# Reading substitutions in a minibinder against a DUF6884 domain-containing protein

The target is a DUF6884 domain-containing protein.

Target sequence: MKIVLISCVSKKAPQPMQAEELYQSPLFVKSLAYAKKLKPDAIYILSALHHLLPLDKVTAPYNLTLNTMSKKERTEWGKKVVEQLKQVTNLEKDTFVILAGENYLTPIQSHLKHLELPLKGMKIGERLQFLTNKTA

Starting binder: GMTPYEEFKAYLDLPELTPEQLARIYELEEILKARMRAGGLSELDIDAFESGDMMEDATEAFLRRQ

Structure prediction before any mutation:
């Protein structure tokens, strides 16, 4: 399978809604549009609070981010994400396309056999340009 | 006028960017990273900022004052 993982960003709607609608930054919106164009078997959000978050899960706004966590806490967060991925994916055979920042990628990447990192080495402006070009 | 961070956020919130606006984002990013380093923020904070994970309240508050 092809699985896309998108990191969350803090700009959120003020009320509970489906996770794909909760995050409202242009970076997230363009990342989700790009993910859908890849026609993957599944798309998940990497959430600091909810770990592996399906797009259709009704989710309340929250203010937790991996950026405030210690390295140990990020490692423990990553283990929980990997446990959830084992239930819905094959970590050895499936391809994981990562649209996430380094703090979200680092705790999980060693557990995934086949990674694609289309944003690697890009700064935020370059990411926005790339995603805009791919979703035009 | 707007601070560098306020200008940066205003451009990031646009649904479309012209090449001139994108070039300005690149310039503002370097200015803001330099200020983060001068203010003692870590390379992890800078990596998070570069990848769009900059929504930690303390980092945003620092940048808004610069």
């Amino acid at each position: 399978m092809k699985i896309v993982l998108i990191s969350c960003v803090s700009k959120k709607a003020p009320q509970p809604m489906q996770a794909e609608e909760l995050y409202q930054s242009p970076l997230f919106v363009k990342s989700l549009a790009y993910a859908k164009k890849l026609k993957p078997d599944a798309i998940y959000i990497l959430s600091a609070l909810h770990h592996l978050l399906p797009l259709d899960k009704v989710t309340a706004p929250y203010n937790l981010t991996l950026n405030t966590m210690s390295k140990k806490e990020r490692t423990e967060w990553g283990k929980k994400v990997v446990e959830q991925l084992k239930q819905v994916t094959n970590l050895e055979k499936d391809t994981f396309v990562i649209l996430a920042g380094e703090n979200y990628l680092t705790p999980i990447q060693s557990h995934l056999k086949h990674l694609e990192l289309p944003l690697k080495g890009m700064k935020i402006g370059e990411r926005l340009q790339f995603l805009t070009n791919k979703t035009a | 006028g707007m601070t560098p961070y306020e200008e940066f956020k205003a451009y990031l919130d646009l649904p479309e960017l012209t090449p001139e606006q994108l070039a300005r984002i690149y310039e503002l990013e370097e200015i803001l990273k330099a200020r983060m380093r001068a203010g003692g923020l870590s390379e992890l904070d800078i990596d998070a900022f570069e990848s769009g994970d900059m929504m930690e309240d303390a980092t945003e508050a620092f940048l808004r004052r610069q």

All structures and binding changes here come from computational prediction, not from laboratory measurement.

## Candidate 1

What do the loop substitutions Leu14→Pro and Asp53→Ser do to the starting binder, our first baseline?

Result: Predicted binding is reduced. In the baseline, Asp53 rests against target Gly101 and Tyr104, while Leu14 only grazes target Pro26. The candidate has no reliable pose, so we can only infer that serine reaches less far or that proline constrains its loop.

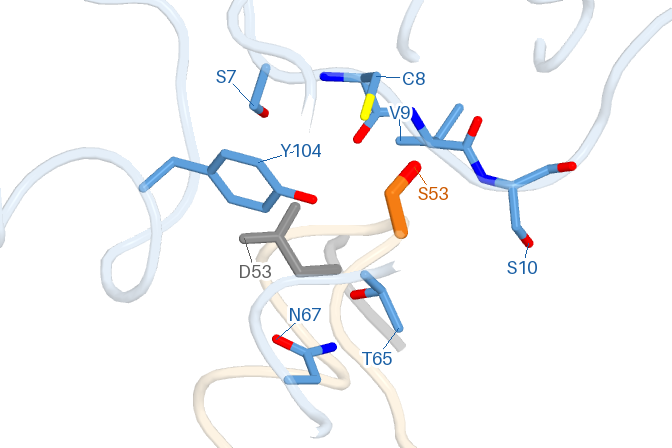
Asp53→Ser is overlaid on the baseline pose, with the old side chain gray, the new one orange, and target residues including Ser7 and Tyr104 blue. Each close-up shows one of several predicted models, with close polar atoms joined by dashes; the text follows the consensus of the predictions, so the two can differ.

## Candidate 2

How does the binder fare with Tyr26→Asp, Glu50→Lys, Gly52→Val and Asp53→His?

Result: Predicted binding is essentially unchanged, and the baseline stays. Val52 gains packing against target Leu27 and Ile124, and His53 adds hydrogen bonds to target Ser7, Cys8 and Asn67. However, Asp26 sits near the like-charged target Glu126, position 50 loses its backbone hydrogen bond to target Ile124, and Glu30 loses its salt bridge to target Lys123. Gains and losses plausibly cancel.

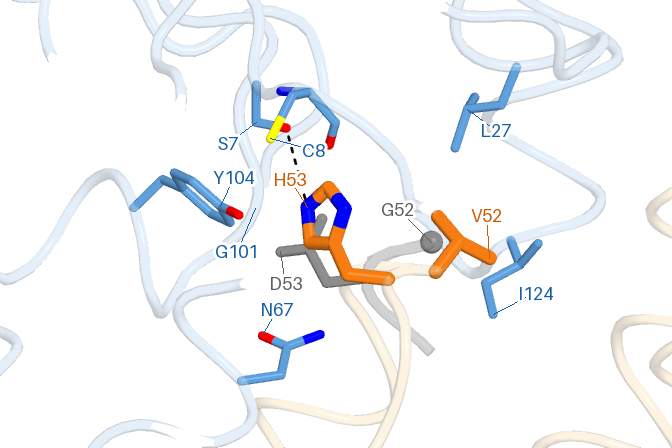
Asp53→His and Gly52→Val appear with target Ser7, Leu27, Tyr104 and Ile124.

## Candidate 3

What follows from Asp13→Met, Lys33→Trp, Ser51→Tyr and Gly52→Ile?

Result: Predicted affinity falls. Ser51 lies against target Gly101, and Gly52 skims target Val9, Leu27 and Ile124. Two bulky replacements may crowd this spot, although the modelled complex is too uncertain to confirm it.

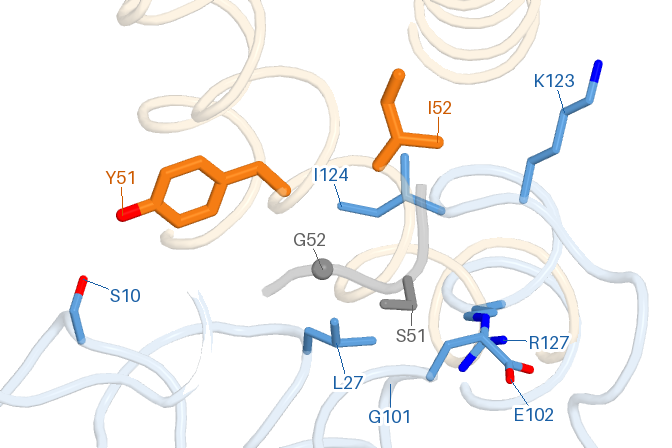
Ser51→Tyr and Gly52→Ile are laid onto the baseline pose near target Leu27, Gly101 and Ile124.

## Candidate 4

What happens with Leu12→Arg and Lys33→Trp in the first two helices, plus Met55→Arg and Glu56→Ser in a loop?

Result: Predicted binding is greatly improved, and all four substitutions enter the new baseline. Arg12 keeps leucine's contact with target Ile124. Trp33 removes a positive charge from beside target Lys123, Arg55 gains a backbone hydrogen bond to target Ser10, and Ser56 largely withdraws from target Asn67 and Thr68.

Elsewhere, binder Leu44 settles against target Asn67 and Arg74, and Glu29 trades packing on target Lys123 for a hydrogen bond to the backbone of target Gly125. Relief of charge repulsion is a plausible contributor, but no substitution is tested alone.

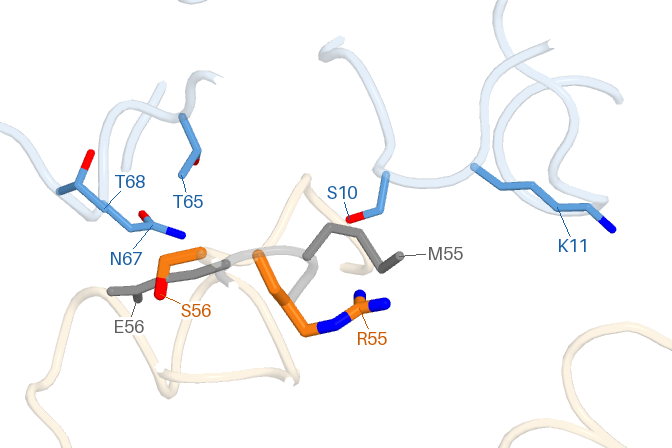
Glu56→Ser and Met55→Arg appear with target Ser10, Asn67 and Thr68.

## Candidate 5

How do Ser51→Met in helix 3 and Asp57→Arg in helix 4 affect this baseline?

Result: The pair is predicted to diminish binding sharply. Ser51 sits lightly among target Leu27, Gly101, Ile124 and Arg127, and Asp57 hydrogen-bonds to target Asn63. No dependable pose emerges, but methionine may be too long, and arginine cannot accept a hydrogen bond as aspartate does.

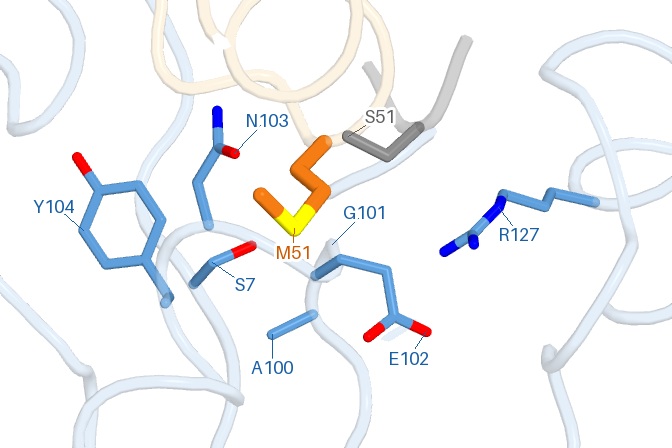
Ser51→Met is overlaid on the baseline pose near target Gly101 and Arg127.

## Candidate 6

What about Arg12→Lys, Glu50→Ala, Ser51→Leu and Asp53→Asn?

Result: Predicted binding is much weaker. In the baseline, Glu50 leans on target Lys123, while Asp53 hydrogen-bonds to target Ser7 and the Gly101 backbone. Alanine could lose packing, asparagine could alter those bonds, and leucine adds bulk at position 51. The uncertain pose cannot separate these possibilities.

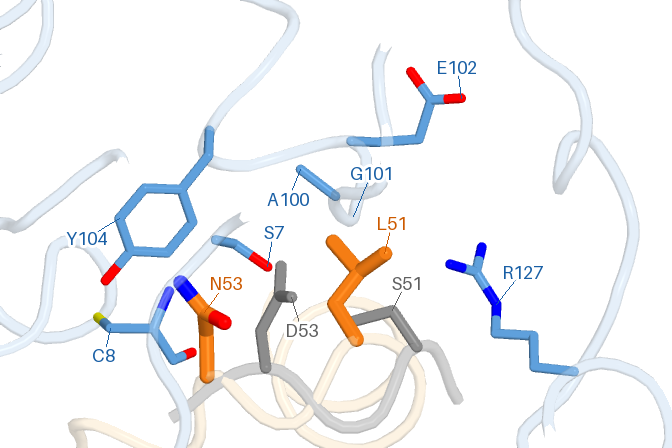
Asp53→Asn and Ser51→Leu are superimposed on the baseline pose beside target Ser7, Gly101 and Tyr104.

## Candidate 7

What comes of neutralizing two acids in helix 2 with Glu29→Leu and Glu30→Asn?

Result: Predicted affinity falls steeply. Glu29 hydrogen-bonds to the backbone of target Gly125, and Glu30 pairs with target Lys123. The new contacts are unresolved, but leucine's side chain cannot hydrogen-bond and asparagine cannot form a salt bridge, so both interactions are probably lost.

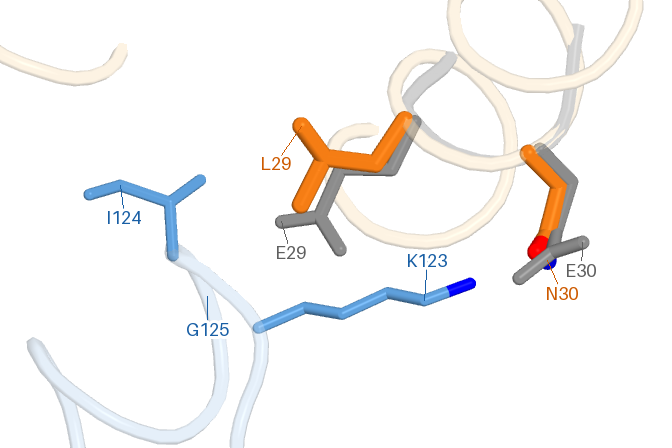
Glu29→Leu and Glu30→Asn are laid onto the baseline pose beside target Lys123, Ile124 and Gly125.

## Candidate 8

Where do Glu50→Gln, Asp53→Ser, Met54→Gln and Asp57→Lys lead?

Result: They are predicted to impair binding severely. Binder Met54 nestles between two target loops, touching Cys8 through Ser10, Lys12, and Tyr62 through Thr65. Polar glutamine may suit that pocket less well than flexible, nonpolar methionine. Three interface acids also disappear, and without a trustworthy pose the cause remains open.

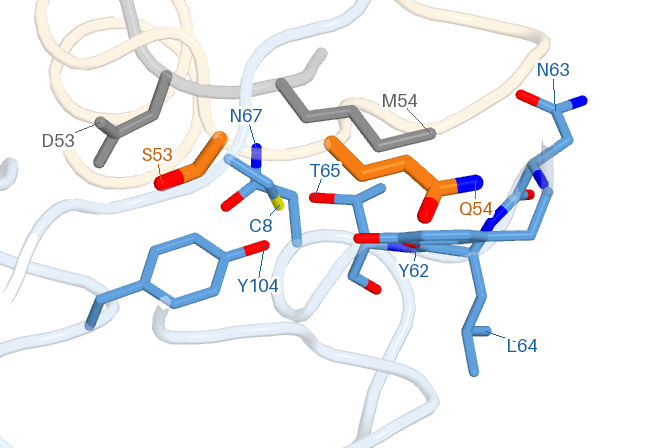
Met54→Gln and Asp53→Ser are overlaid on the baseline pose near target Cys8, Leu64 and Tyr104.

## Candidate 9

How does the binder respond to Glu29→Tyr with Met54→Glu?

Result: Predicted binding is greatly reduced, and the binder's placement becomes unclear. Putting a charge into methionine's pocket probably carries a cost for shedding water. Tyrosine may also be unable to reproduce Glu29's hydrogen bond to target Gly125.

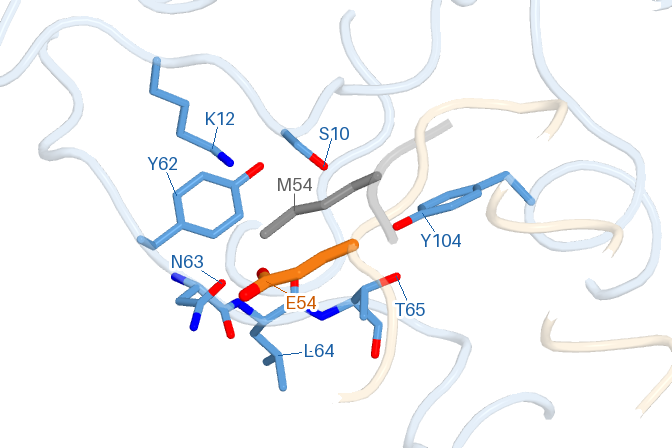
Met54→Glu is set on the baseline pose among target Ser10, Lys12 and Leu64.

## Candidate 10

What is the effect of Leu14→Ile, Pro15→Lys, Leu22→Ile and Glu50→Gln?

Result: Predicted affinity falls a long way. Leu22 touches target Gly125 and Gln129, while the backbones of Pro15 and Glu50 bond to target Lys30 and Ile124, respectively. Losing proline may loosen its loop, but with no credible new pose, the contacts do not explain so large a drop.

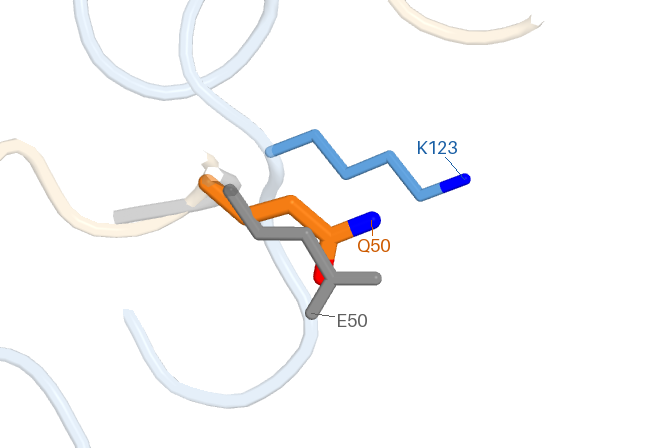
Glu50→Gln is overlaid on the baseline pose beside target Lys123.

## Candidate 11

What do the loop substitutions Leu14→Met and Met54→Asp bring?

Result: Predicted binding is far weaker. Leu14 hardly reaches target Pro26, so the extensively packed Met54 is the likelier source. Short, charged aspartate would fill its pocket poorly, though the modelled arrangement is unreliable.

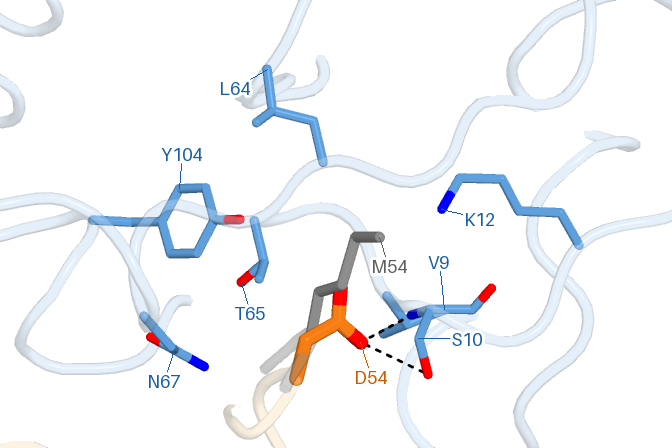
Met54→Asp appears with target Val9, Ser10, Leu64 and Thr65.

## Candidate 12

How do Phe8→Ile, Glu30→Trp, Ala48→Thr and Ser56→Leu play out?

Result: The set is predicted to diminish binding greatly. It removes the ring that rests on target Ile124 and the acid that pairs with target Lys123, and enlarges two small residues near target Asn67. Any of these could matter, and no well-defined pose distinguishes them.

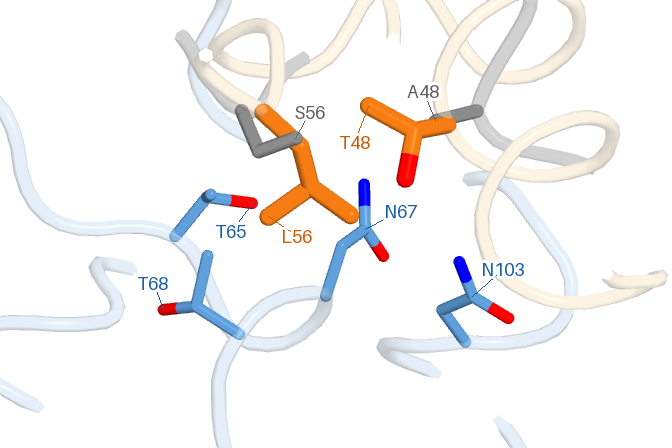
Ser56→Leu and Ala48→Thr are laid onto the baseline pose near target Asn67, Thr68 and Asn103.

## Candidate 13

What if Leu14→Asp and Ser51→Asp add two negative charges?

Result: Predicted affinity falls sharply. Both original residues touch the target only lightly, and the candidate cannot be placed with confidence, so contacts explain little. Aspartate at 51 might repel the binder's own Glu50 and Asp53, despite the nearby positive target Arg127.

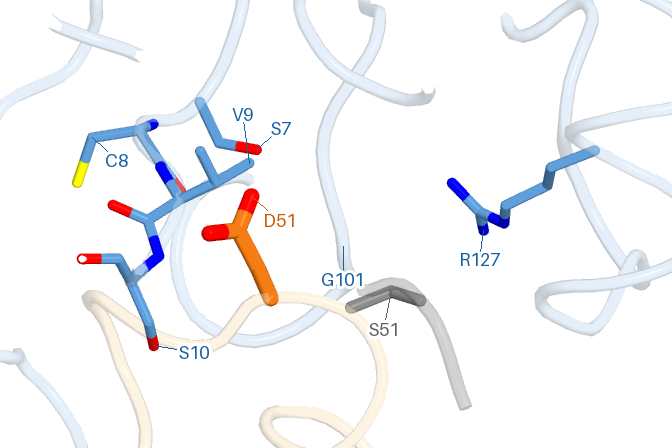
Ser51→Asp is superimposed on the baseline pose near target Ser7, Gly101 and Arg127.

## Candidate 14

What happens when one loop takes both Gly52→Pro and Arg55→Phe?

Result: Predicted binding is much reduced, with no settled pose. Gly52 brushes target Val9, Leu27 and Ile124, and Arg55 bonds to target Ser10 through its backbone. Phenylalanine could in principle keep that bond, whereas proline restricts the backbone and may distort the loop carrying Asp53 and Met54.

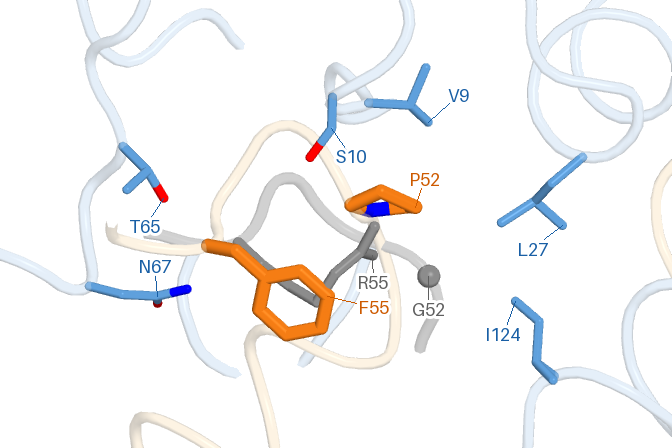
Gly52→Pro and Arg55→Phe are overlaid on the baseline pose near target Val9, Ser10 and Leu27.

## Candidate 15

How does the nonpolar exchange of Phe8→Leu in helix 1 and Leu44→Phe in helix 3 fare?

Result: It is predicted to impair binding heavily. Phe8 contacts target Ile124, and Leu44 fits against target Asn67, Arg74 and Asn103. The new geometry is doubtful, but the outcome suggests that shape matters at one or both sites, beyond simply being nonpolar.

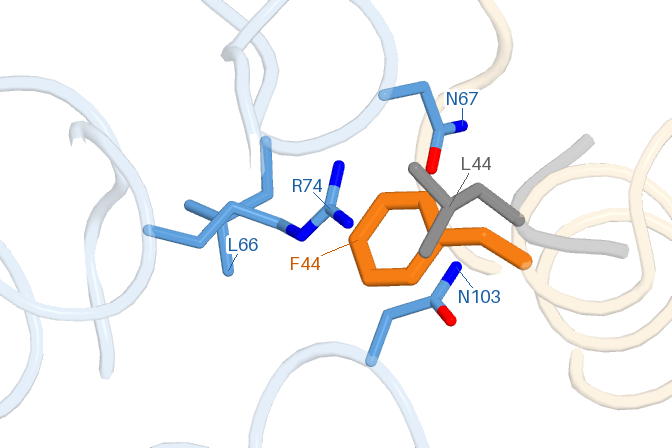
Leu44→Phe appears with target Leu66, Asn67, Arg74 and Asn103.

## Candidate 16

What follows from Asp13→Phe, Ser51→Asn, Asp53→His and Met54→His?

Result: Predicted binding is far weaker, and no convincing complex emerges. His53 is tolerated in candidate 2, albeit in a different background, and Asp13 scarcely meets the target. Suspicion therefore leans toward a rigid, polar ring in Met54's pocket or extra bulk at position 51.

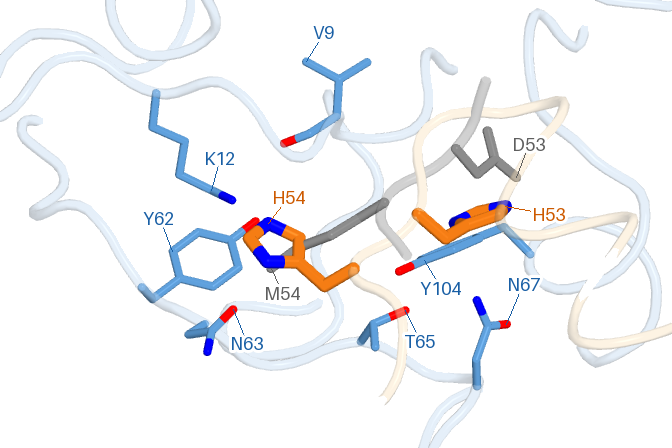
Met54→His and Asp53→His are set on the baseline pose among target Val9, Tyr62, Thr65 and Tyr104.

## Candidate 17

What do Glu16→Tyr in a loop and Leu22→Val in helix 2 do?

Result: Predicted affinity falls steeply. Glu16 lies at the edge of the interface near target Lys30, and Leu22 rests on target Gly125 and Gln129. Tyrosine may forfeit a charge attraction and valine may not reach as far, though there is no firm pose to check.

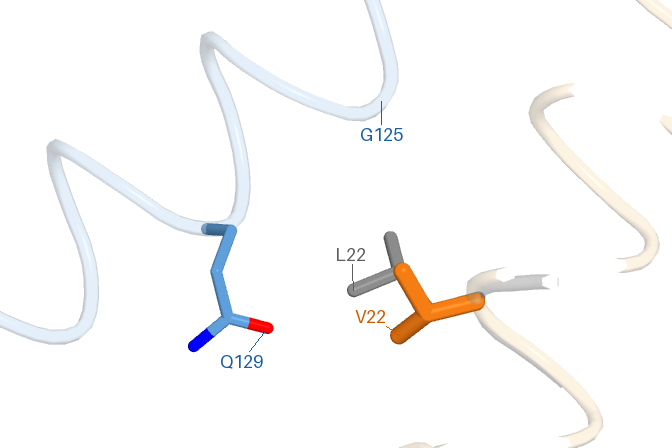
Leu22→Val is laid onto the baseline pose beside target Gly125 and Gln129.

## Candidate 18

How about Met54→Asn with Ser56→Lys?

Result: Predicted binding is greatly reduced. The new contacts are uncertain, but asparagine is shorter and more polar than methionine and probably leaves its pocket underfilled. Lysine also puts a long, charged chain where serine just skims target Thr65, Asn67 and Thr68.

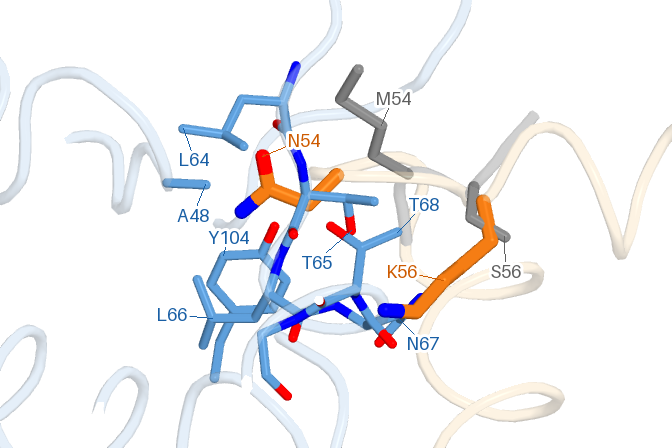
Met54→Asn and Ser56→Lys are overlaid on the baseline pose near target Leu64, Thr65 and Thr68.

## Candidate 19

What comes of Tyr26→Lys in helix 2 and Arg55→Met, which restores the starting loop residue?

Result: The pair is predicted to boost binding greatly and joins the baseline. Lys26 keeps tyrosine's packing against target Gly125 and Glu126 and regains a hydrogen bond to target Gln129 that this position makes in the starting design. Its positive charge plausibly suits that neighboring glutamate. Met55 retains the backbone bond to target Ser10, which evidently does not need arginine.

Elsewhere, binder Glu16 gains a salt bridge to target Lys30 and Glu29 again touches target Lys123, while Leu22 and Met54 shed some packing. Neither substitution can be credited alone.

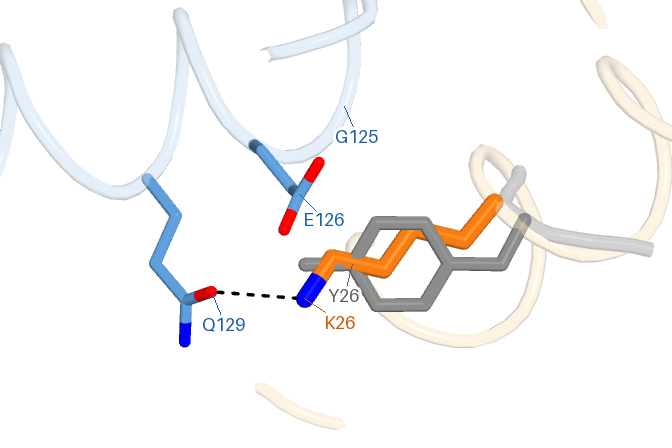
Tyr26→Lys appears with target Gly125, Glu126 and Gln129.

## What the predictions favor

Candidate 19 ranks best overall, with far stronger predicted binding than the start. It carries Leu12→Arg, Tyr26→Lys, Lys33→Trp and Glu56→Ser, and its interface is modelled with confidence.

Final binder: GMTPYEEFKAYRDLPELTPEQLARIKELEEILWARMRAGGLSELDIDAFESGDMMSDATEAFLRRQ

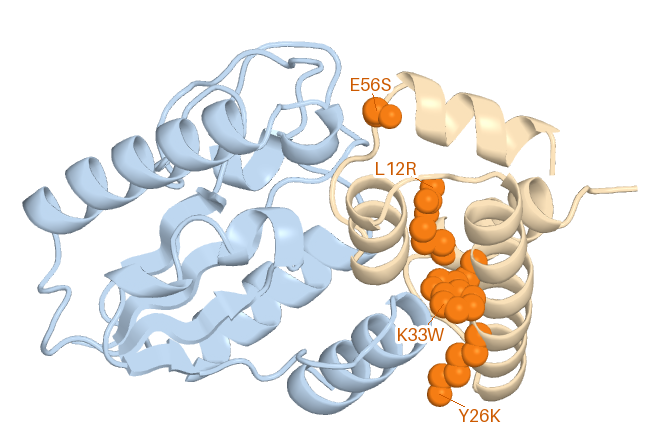
The whole final complex shows the target in pale blue, the binder in pale orange, and side chains that differ from the start as orange spheres.

Because every candidate combines substitutions, preferences at single positions are inferences. In the binder loop after helix 3, the predictions favor Met54 filling the pocket between the target loops around Val9 and Leu64. Beside it, Asp53 hydrogen-bonds to target Ser7 and Gly101, Asp57 bonds to target Asn63, and positions 51 and 56 stay small.

Along target Lys123 through Gln129, they favor packing with complementary charge. Binder Phe8 and Arg12 cover target Ile124, and Glu50 bonds to it backbone to backbone. Acidic Glu29 and Glu30 and uncharged Trp33 surround target Lys123, while Lys26 lies against target Glu126 and Leu22 against target Gln129. Further out, binder Glu16 pairs with target Lys30, and Leu44, Asp45 and Asp47 supply packing and hydrogen bonds around target Asn67 and Asn103.

The predictions disfavor combinations that put polar or charged residues at binder position 54, enlarge Ser51, place proline in the contacting loops, neutralize both Glu29 and Glu30, or reshape the nonpolar side chains at 8, 22 and 44.